# Substitutions in a minibinder against ArsD

The target is the arsenical resistance operon trans-acting repressor ArsD.

Target sequence: MKTLMVFDPAMCCSTGVCGTDVDQALVDFSTDVQWLKQCGVQIERFNLAQQPMSFVQNEKVKAFIEASGAEGLPLLLLDGETVMAGRYPKRAELARWFGIPLDKVGLAPSGCCGGNTSCC

Starting binder sequence: PFEAYRKVLEAMEGNPQLQRNFRELFDYFIKEGSRAAFILMRAEILKVRPDYIEEFEEFAKKVLN

Structure prediction before any mutation:
């Protein structure tokens, strides 16, 4: 099972409602993350305002910050490899990374799993 | 640099998580020479005490060599 690590910028909240603006892409991504986690997918989110040490101790993330600054976030690593920077993936992109059929994305998690914990 | 460090931490009073984060970043920066840690520290200094930016940058030149 692949693990996605998401390194969020300090000004974003996990709900997608940050400061003066609602970022719809962040809201959509957070919804998709919640759905994927219910399928048992490994997704870890790190927020710069809460876990800055995770950013400076990861070689890929620290190199990214040195090159682009914190303004280049979010940064997404799939099994430790950079797959996206500067934006959040769409549901279809997430499904491809985890091998989930796109026609199953709108269904309950049990659609491919039969209700046991070993699926998806 | 130590006076500036203390003053920045004092400006973060009321936010213990931010103070802890800043202390951890500073310690890591000193021990490892981490440019990434300095970049993150600088962003926080700009928010609370931008008047100390030059002092921290001069100190960082010595650490980062």

Every structure and outcome here reflects a computed prediction of the interface rather than a laboratory measurement.

## p.Tyr28Lys/p.Ala36Gly

On binder helix 2, Tyr28 lies against target Met53, Val56 and Gln57. On helix 3, Ala36 nestles among target Val56, Lys62, Ile65 and Glu66, its backbone hydrogen-bonding to Glu66. With these substitutions, the binder is predicted to bind far less tightly, so the starting design remains the running best. No reliable pose emerges, plausibly because both helices give up nonpolar packing.

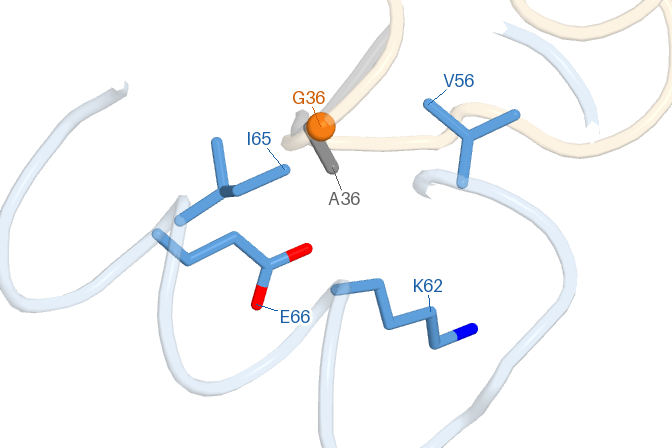
p.Ala36Gly overlaid on the earlier pose, with the old side chain gray, the new residue orange, and target Val56, Lys62, Ile65 and Glu66 blue. Throughout, dashed lines are the polar contacts of just the one model drawn; the discussion ignores those that don't recur across predictions.

## p.Gln17His/p.Leu25Asn

Binder Gln17 grazes target Ala49 and Gln50, while Leu25 rests on target Pro52, Met53 and Val56. Introducing this pair sharply decreases predicted affinity. The mutant cannot be placed confidently; a polar amide probably suits the leucine's greasy patch poorly.

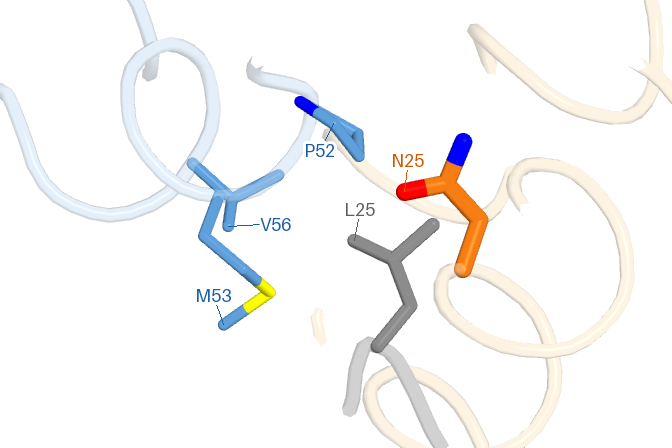
p.Leu25Asn beside target Pro52, Met53 and Val56.

## p.Asn21Ser/p.Arg35Pro

Binder Asn21 hydrogen-bonds to the target's Ala49 backbone and touches its Pro52, while Arg35 leans on target Glu66. Carrying both substitutions, the binder forms a modelled interaction that roughly matches the running best, and neither is kept. Ser21 bonds to the target's Leu48 backbone instead, and Pro35 still meets Glu66. Nearby packing shifts, but one small polar residue apparently stands in for another.

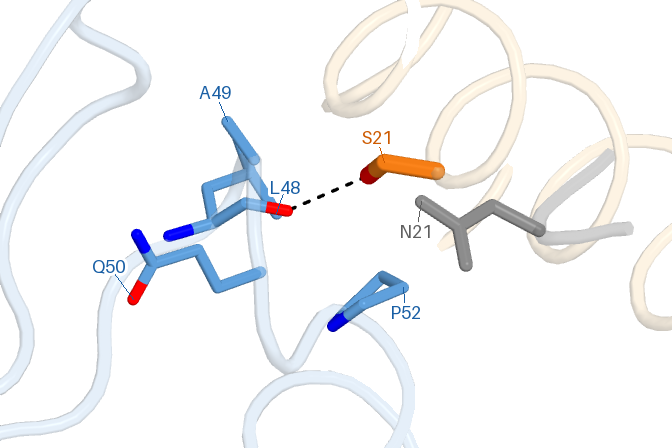
p.Asn21Ser beside target Leu48, Ala49, Gln50 and Pro52.

## p.Gly33Arg/p.Ala43Arg

Neither Gly33, in a binder loop, nor Ala43, on helix 3, touches the target consistently. With two arginines, the binder is predicted to bind more tightly and becomes the running best. Arg43 reaches target Ala70 and forms a salt bridge with target Glu71, although Ala36 leaves target Ile65. Arg33 finds no lasting partner, making the new charge pair the likelier explanation, though it is not tested alone.

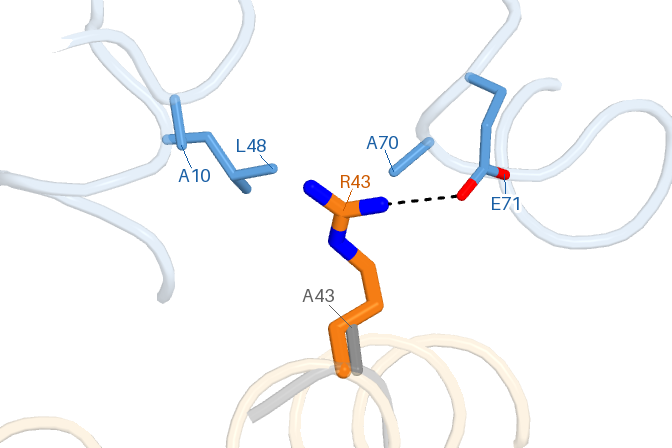
p.Ala43Arg with target Ala10, Leu48, Ala70 and Glu71.

## p.Pro1Gln/p.Gln17Leu

Binder Pro1 makes no stable target contact, and Gln17 now hydrogen-bonds to the target's Gln50 backbone. Introducing these substitutions increases predicted affinity, and both join the arginines in the running best. Leu17 lies against Gln50, while Gln1 stays uninvolved. Nonpolar packing may be worth more here than a hydrogen bond that competes with water, but the terminal change could also contribute.

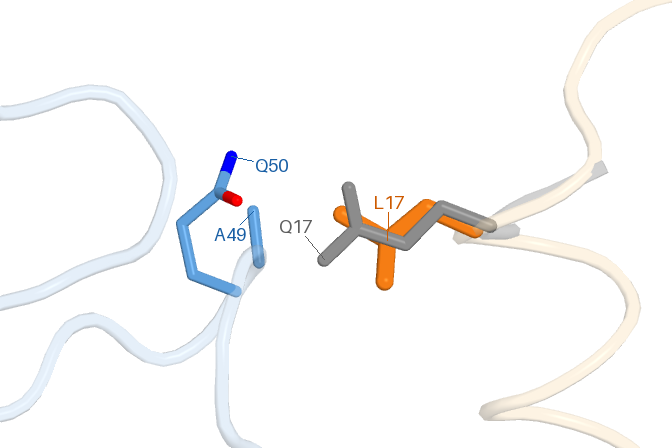
p.Gln17Leu beside target Ala49 and Gln50.

## p.Ala37Tyr/p.Ile39Trp

On binder helix 3, Ala37 just brushes target Val56, and Ile39 sits against target Ile65 and Glu66. Carrying both aromatics, the binder forms a much weaker predicted interaction than the running best. No dependable complex results; the rings may be too bulky to let the helix settle.

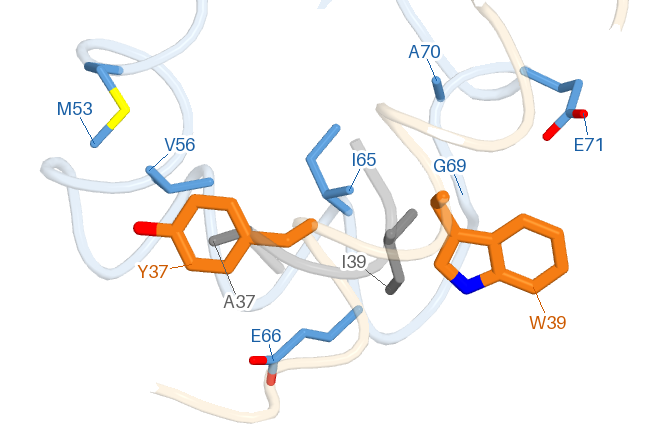
p.Ala37Tyr/p.Ile39Trp with target residues including Val56, Ile65 and Glu66.

## p.Arg35Asn/p.Ala37Trp

Binder Arg35 contacts target Glu66, and Ala37 skims target Val56. With this pair, the binder is expected to bind far less tightly. Its placement is uncertain. Since position 35 accepts proline in an earlier mutant, I suspect the large ring at 37.

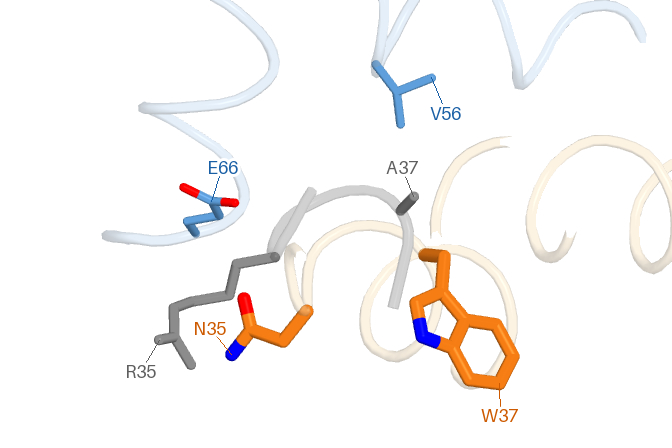
p.Arg35Asn/p.Ala37Trp with target Val56 and Glu66.

## p.Leu17Val/p.Tyr28Leu

Binder Leu17 touches target Gln50, and Tyr28 spans target Met53, Val56 and Gln57. Introducing the smaller residues greatly decreases computed affinity. Val17 hardly reaches Gln50, and Leu28 keeps Met53 and Val56 but misses Gln57. Hydrophobicity without reach seems insufficient.

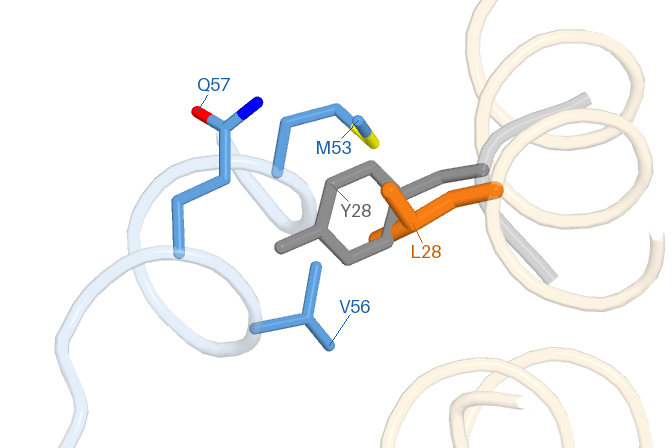
p.Tyr28Leu beside target Met53, Val56 and Gln57.

## p.Glu24Phe/p.Leu40Val

Glu24, on binder helix 2, rests on target Met53, while Leu40, on helix 3, bridges target Leu48, Val56 and Ile65. Carrying these substitutions, the binder forms a weaker modelled interaction than the running best. Phe24 retains Met53, but Val40 reaches only Leu48, and binder Asn21 loses its hydrogen bond. Valine probably leaves this hydrophobic site underfilled.

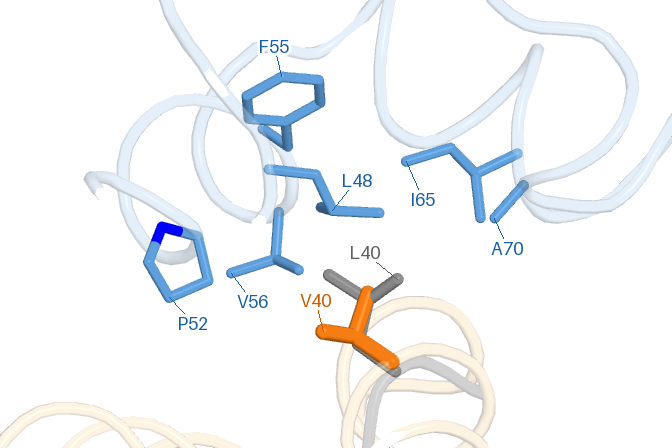
p.Leu40Val with target residues including Leu48, Val56 and Ile65.

## p.Arg35Leu/p.Ala36Gly

Both binder residues touch target Glu66, and Ala36 also meets target Val56 and Lys62. With these substitutions, the binder is predicted to bind much less tightly. Leu35 still contacts Glu66, but Gly36 keeps only the backbone hydrogen bond, and binder Leu40 loses target Ile65. The alanine methyl likely matters for both packing and helix stability.

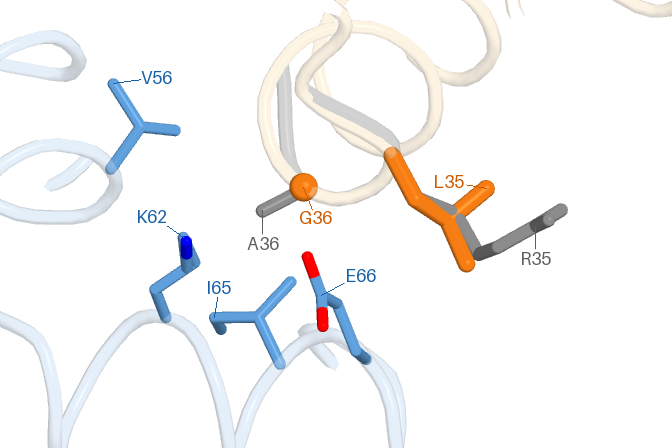
p.Arg35Leu/p.Ala36Gly with target Val56, Lys62, Ile65 and Glu66.

## p.Glu24Ile/p.Ala36Tyr

Binder Glu24 lies on target Met53, and Ala36 tucks between target Val56, Lys62 and Glu66. Introducing isoleucine and tyrosine lowers predicted affinity steeply. No convincing pose remains. Where the binder backbone comes close enough to hydrogen-bond, there is probably no room for tyrosine at 36.

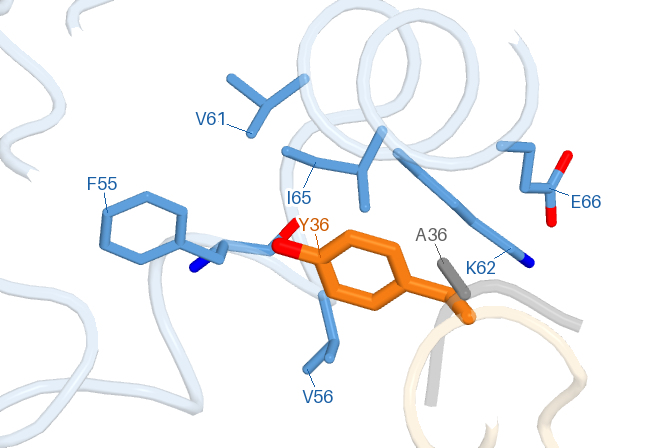
p.Ala36Tyr with target residues including Val56, Lys62, Ile65 and Glu66.

## p.Glu24Phe/p.Arg43Ile

Binder Glu24 meets target Met53, while Arg43 engages target Ala70 and Glu71. Carrying this pair, the binder forms a far weaker computed interaction than the running best. Phe24 adds target Val56, but binder Leu25 and Tyr28 lose Met53, and binder Ala36 loses Val56. Ile43 only grazes target Leu48 and Ala70. Both the missing salt bridge and the disturbed packing may contribute.

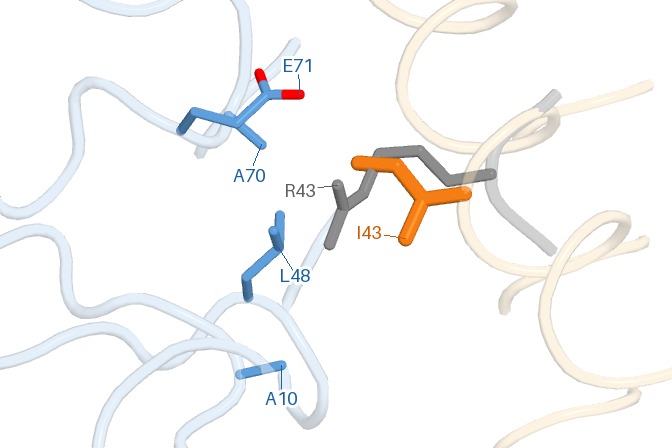
p.Arg43Ile with target Ala10, Leu48, Ala70 and Glu71.

## p.Glu24Pro/p.Arg43Leu

Again the binder gives up Glu24, against target Met53, and Arg43, paired with target Glu71. With proline and leucine, it is expected to bind far less tightly. Pro24 retains Met53, Leu43 scarcely reaches target Ala70, and Leu17 leaves target Gln50. Losing the charge pair is a likely cost, and proline may also distort helix 2.

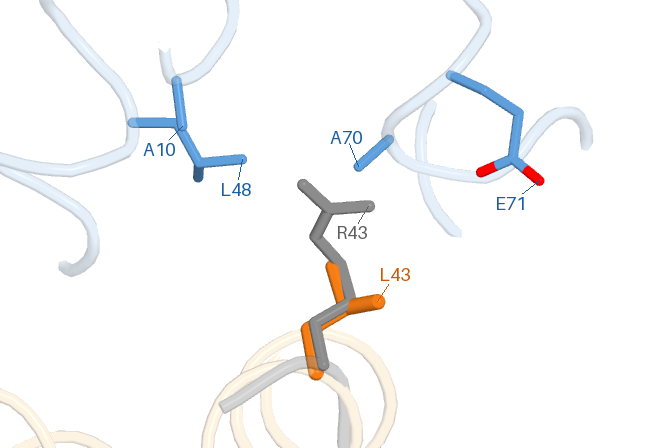
p.Arg43Leu with target Ala10, Leu48, Ala70 and Glu71.

## p.Leu17Gln/p.Asn21Phe

Binder Leu17 rests on target Gln50, and Asn21 bonds to the target's Ala49 backbone. Introducing these substitutions greatly reduces modelled affinity. Gln17 makes only glancing contact. Phe21 covers target Leu48, Ala49 and Pro52 but lacks the hydrogen bond. Binder Glu24 and Leu25 lose some packing and Ala36 loses its bond to target Glu66, suggesting that the ring displaces the binder.

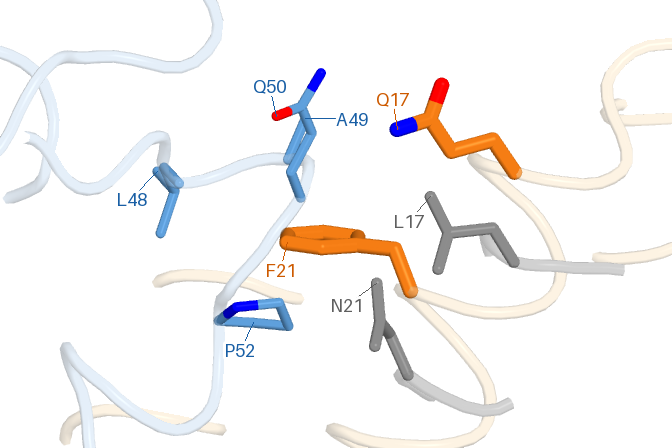
p.Leu17Gln/p.Asn21Phe with target Leu48, Ala49, Gln50 and Pro52.

## p.Leu25Phe/p.Arg35Glu

Binder Leu25 covers target Pro52, Met53 and Val56, and Arg35 adjoins target Glu66. Carrying both substitutions, the binder forms a much weaker predicted interaction than the running best. Phe25 loses Met53, binder Leu40 loses Val56 amid other shifts, and Glu35 puts a negative charge beside Glu66. Crowding and repulsion are both plausible.

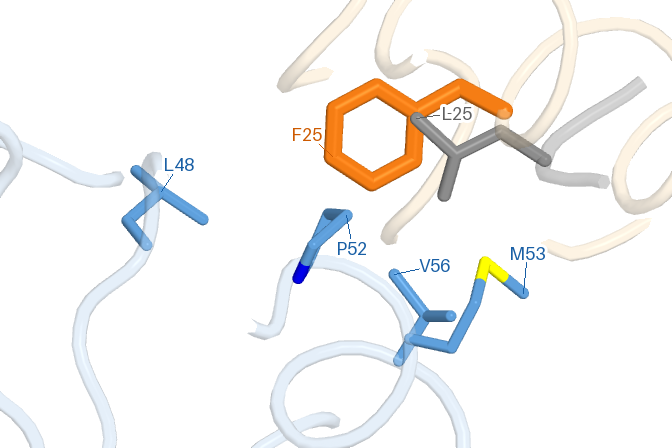
p.Leu25Phe beside target Leu48, Pro52, Met53 and Val56.

## p.Arg35Val/p.Ala36Arg

Binder Arg35 and Ala36 share target Glu66, with the alanine also against target Val56 and Lys62. With valine and arginine, the binder is predicted to bind far less tightly. It finds no well-defined position. Arg36 is probably too long for this site, and could also be repelled by Lys62.

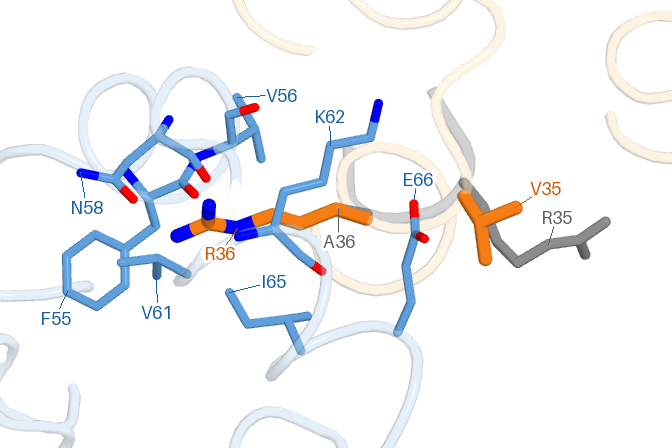
p.Arg35Val/p.Ala36Arg overlaid on the earlier pose, with target residues including Val56, Lys62 and Glu66.

## p.Leu25Tyr/p.Ile39Leu

Binder Leu25 sits on target Pro52, Met53 and Val56, and Ile39 on target Ile65 and Glu66. Introducing this pair sharply decreases computed affinity. Tyr25 keeps its neighbours and adds a hydrogen bond to the Pro52 backbone, but Leu39 loses Ile65. Binder Ala36 trades Val56 for Ile65, Leu40 leaves target Val56, and Leu17 leaves target Gln50. The extra bond apparently cannot offset the rearranged packing.

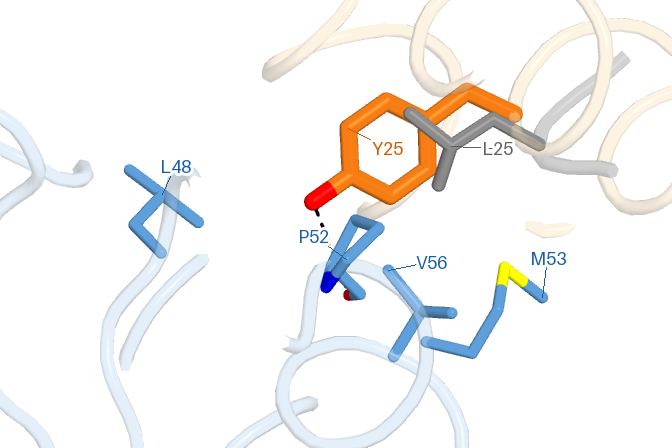
p.Leu25Tyr beside target Leu48, Pro52, Met53 and Val56.

## p.Tyr28Asn/p.Ala37Arg

Binder Tyr28 lies across target Met53, Val56 and Gln57, while Ala37 brushes target Val56. Carrying these substitutions, the binder forms a far weaker modelled interaction than the running best. There is no trustworthy pose to inspect, but removing the ring and adding a bulky charge near a hydrophobic patch could each hurt.

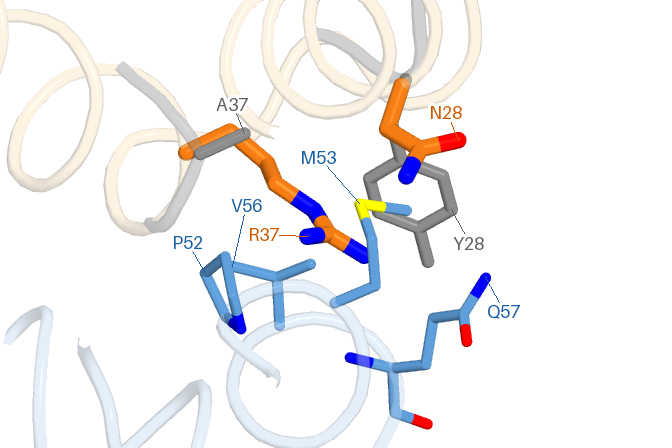
p.Tyr28Asn/p.Ala37Arg overlaid on the earlier pose, with target Pro52, Met53, Val56 and Gln57.

## p.Leu40Phe/p.Arg43Tyr

Binder Leu40 contacts target Leu48, Val56 and Ile65, and Arg43 contacts target Ala70 and Glu71. Introducing the two aromatics greatly decreases predicted affinity. The complex is poorly defined; phenylalanine may overfill the leucine's site, and tyrosine cannot replace the salt bridge.

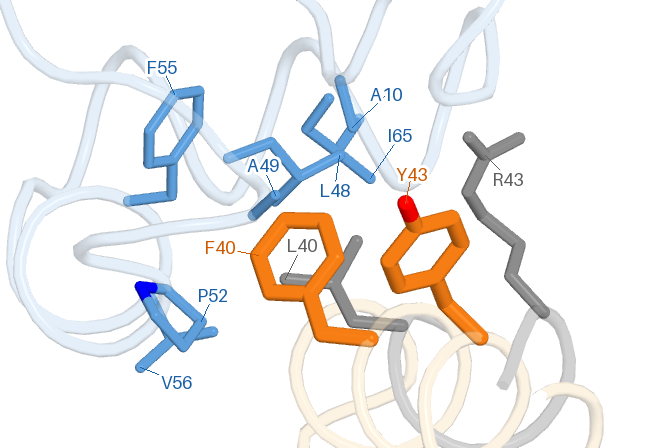
p.Leu40Phe/p.Arg43Tyr with target residues including Leu48, Val56 and Ile65.

## The design with p.Pro1Gln/p.Gln17Leu/p.Gly33Arg/p.Ala43Arg

The best design overall carries these four substitutions. Its modelled interface is confident, and it is predicted to bind far better than the starting design.

Final binder sequence: QFEAYRKVLEAMEGNPLLQRNFRELFDYFIKERSRAAFILMRREILKVRPDYIEEFEEFAKKVLN

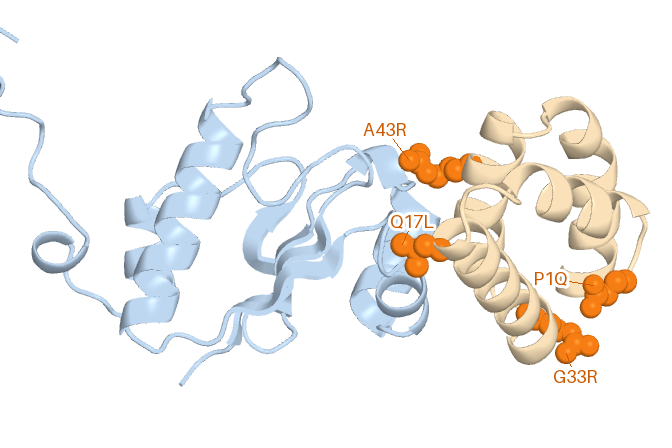
The final complex, with the target pale blue, the binder pale orange and the substituted side chains as orange spheres.

## What ArsD wants from a binder

The predictions favor two helices fitted closely over target Leu48, Pro52, Met53, Val56 and Ile65. The binder's core contacts call for leucines at 25 and 40, a broad tyrosine ring at 28, isoleucine at 39, and a small alanine at 36, whose backbone bonds to target Glu66. Around these, the predictions favor leucine at 17 against target Gln50, a small hydrogen-bond donor at 21, and arginine at 43 opposite target Glu71.

They disfavor bulk at binder positions 36 and 37, glycine at 36, aromatic rings at 21, 25, 39 and 40, shorter side chains at 17, 28 and 40, a polar amide at 25, negative charge at 35, and uncharged replacements at 43. Because every mutant changes two residues, each preference is an inference. Together they point to side chains sized to the hydrophobic patch, with complementary polar groups at its edges.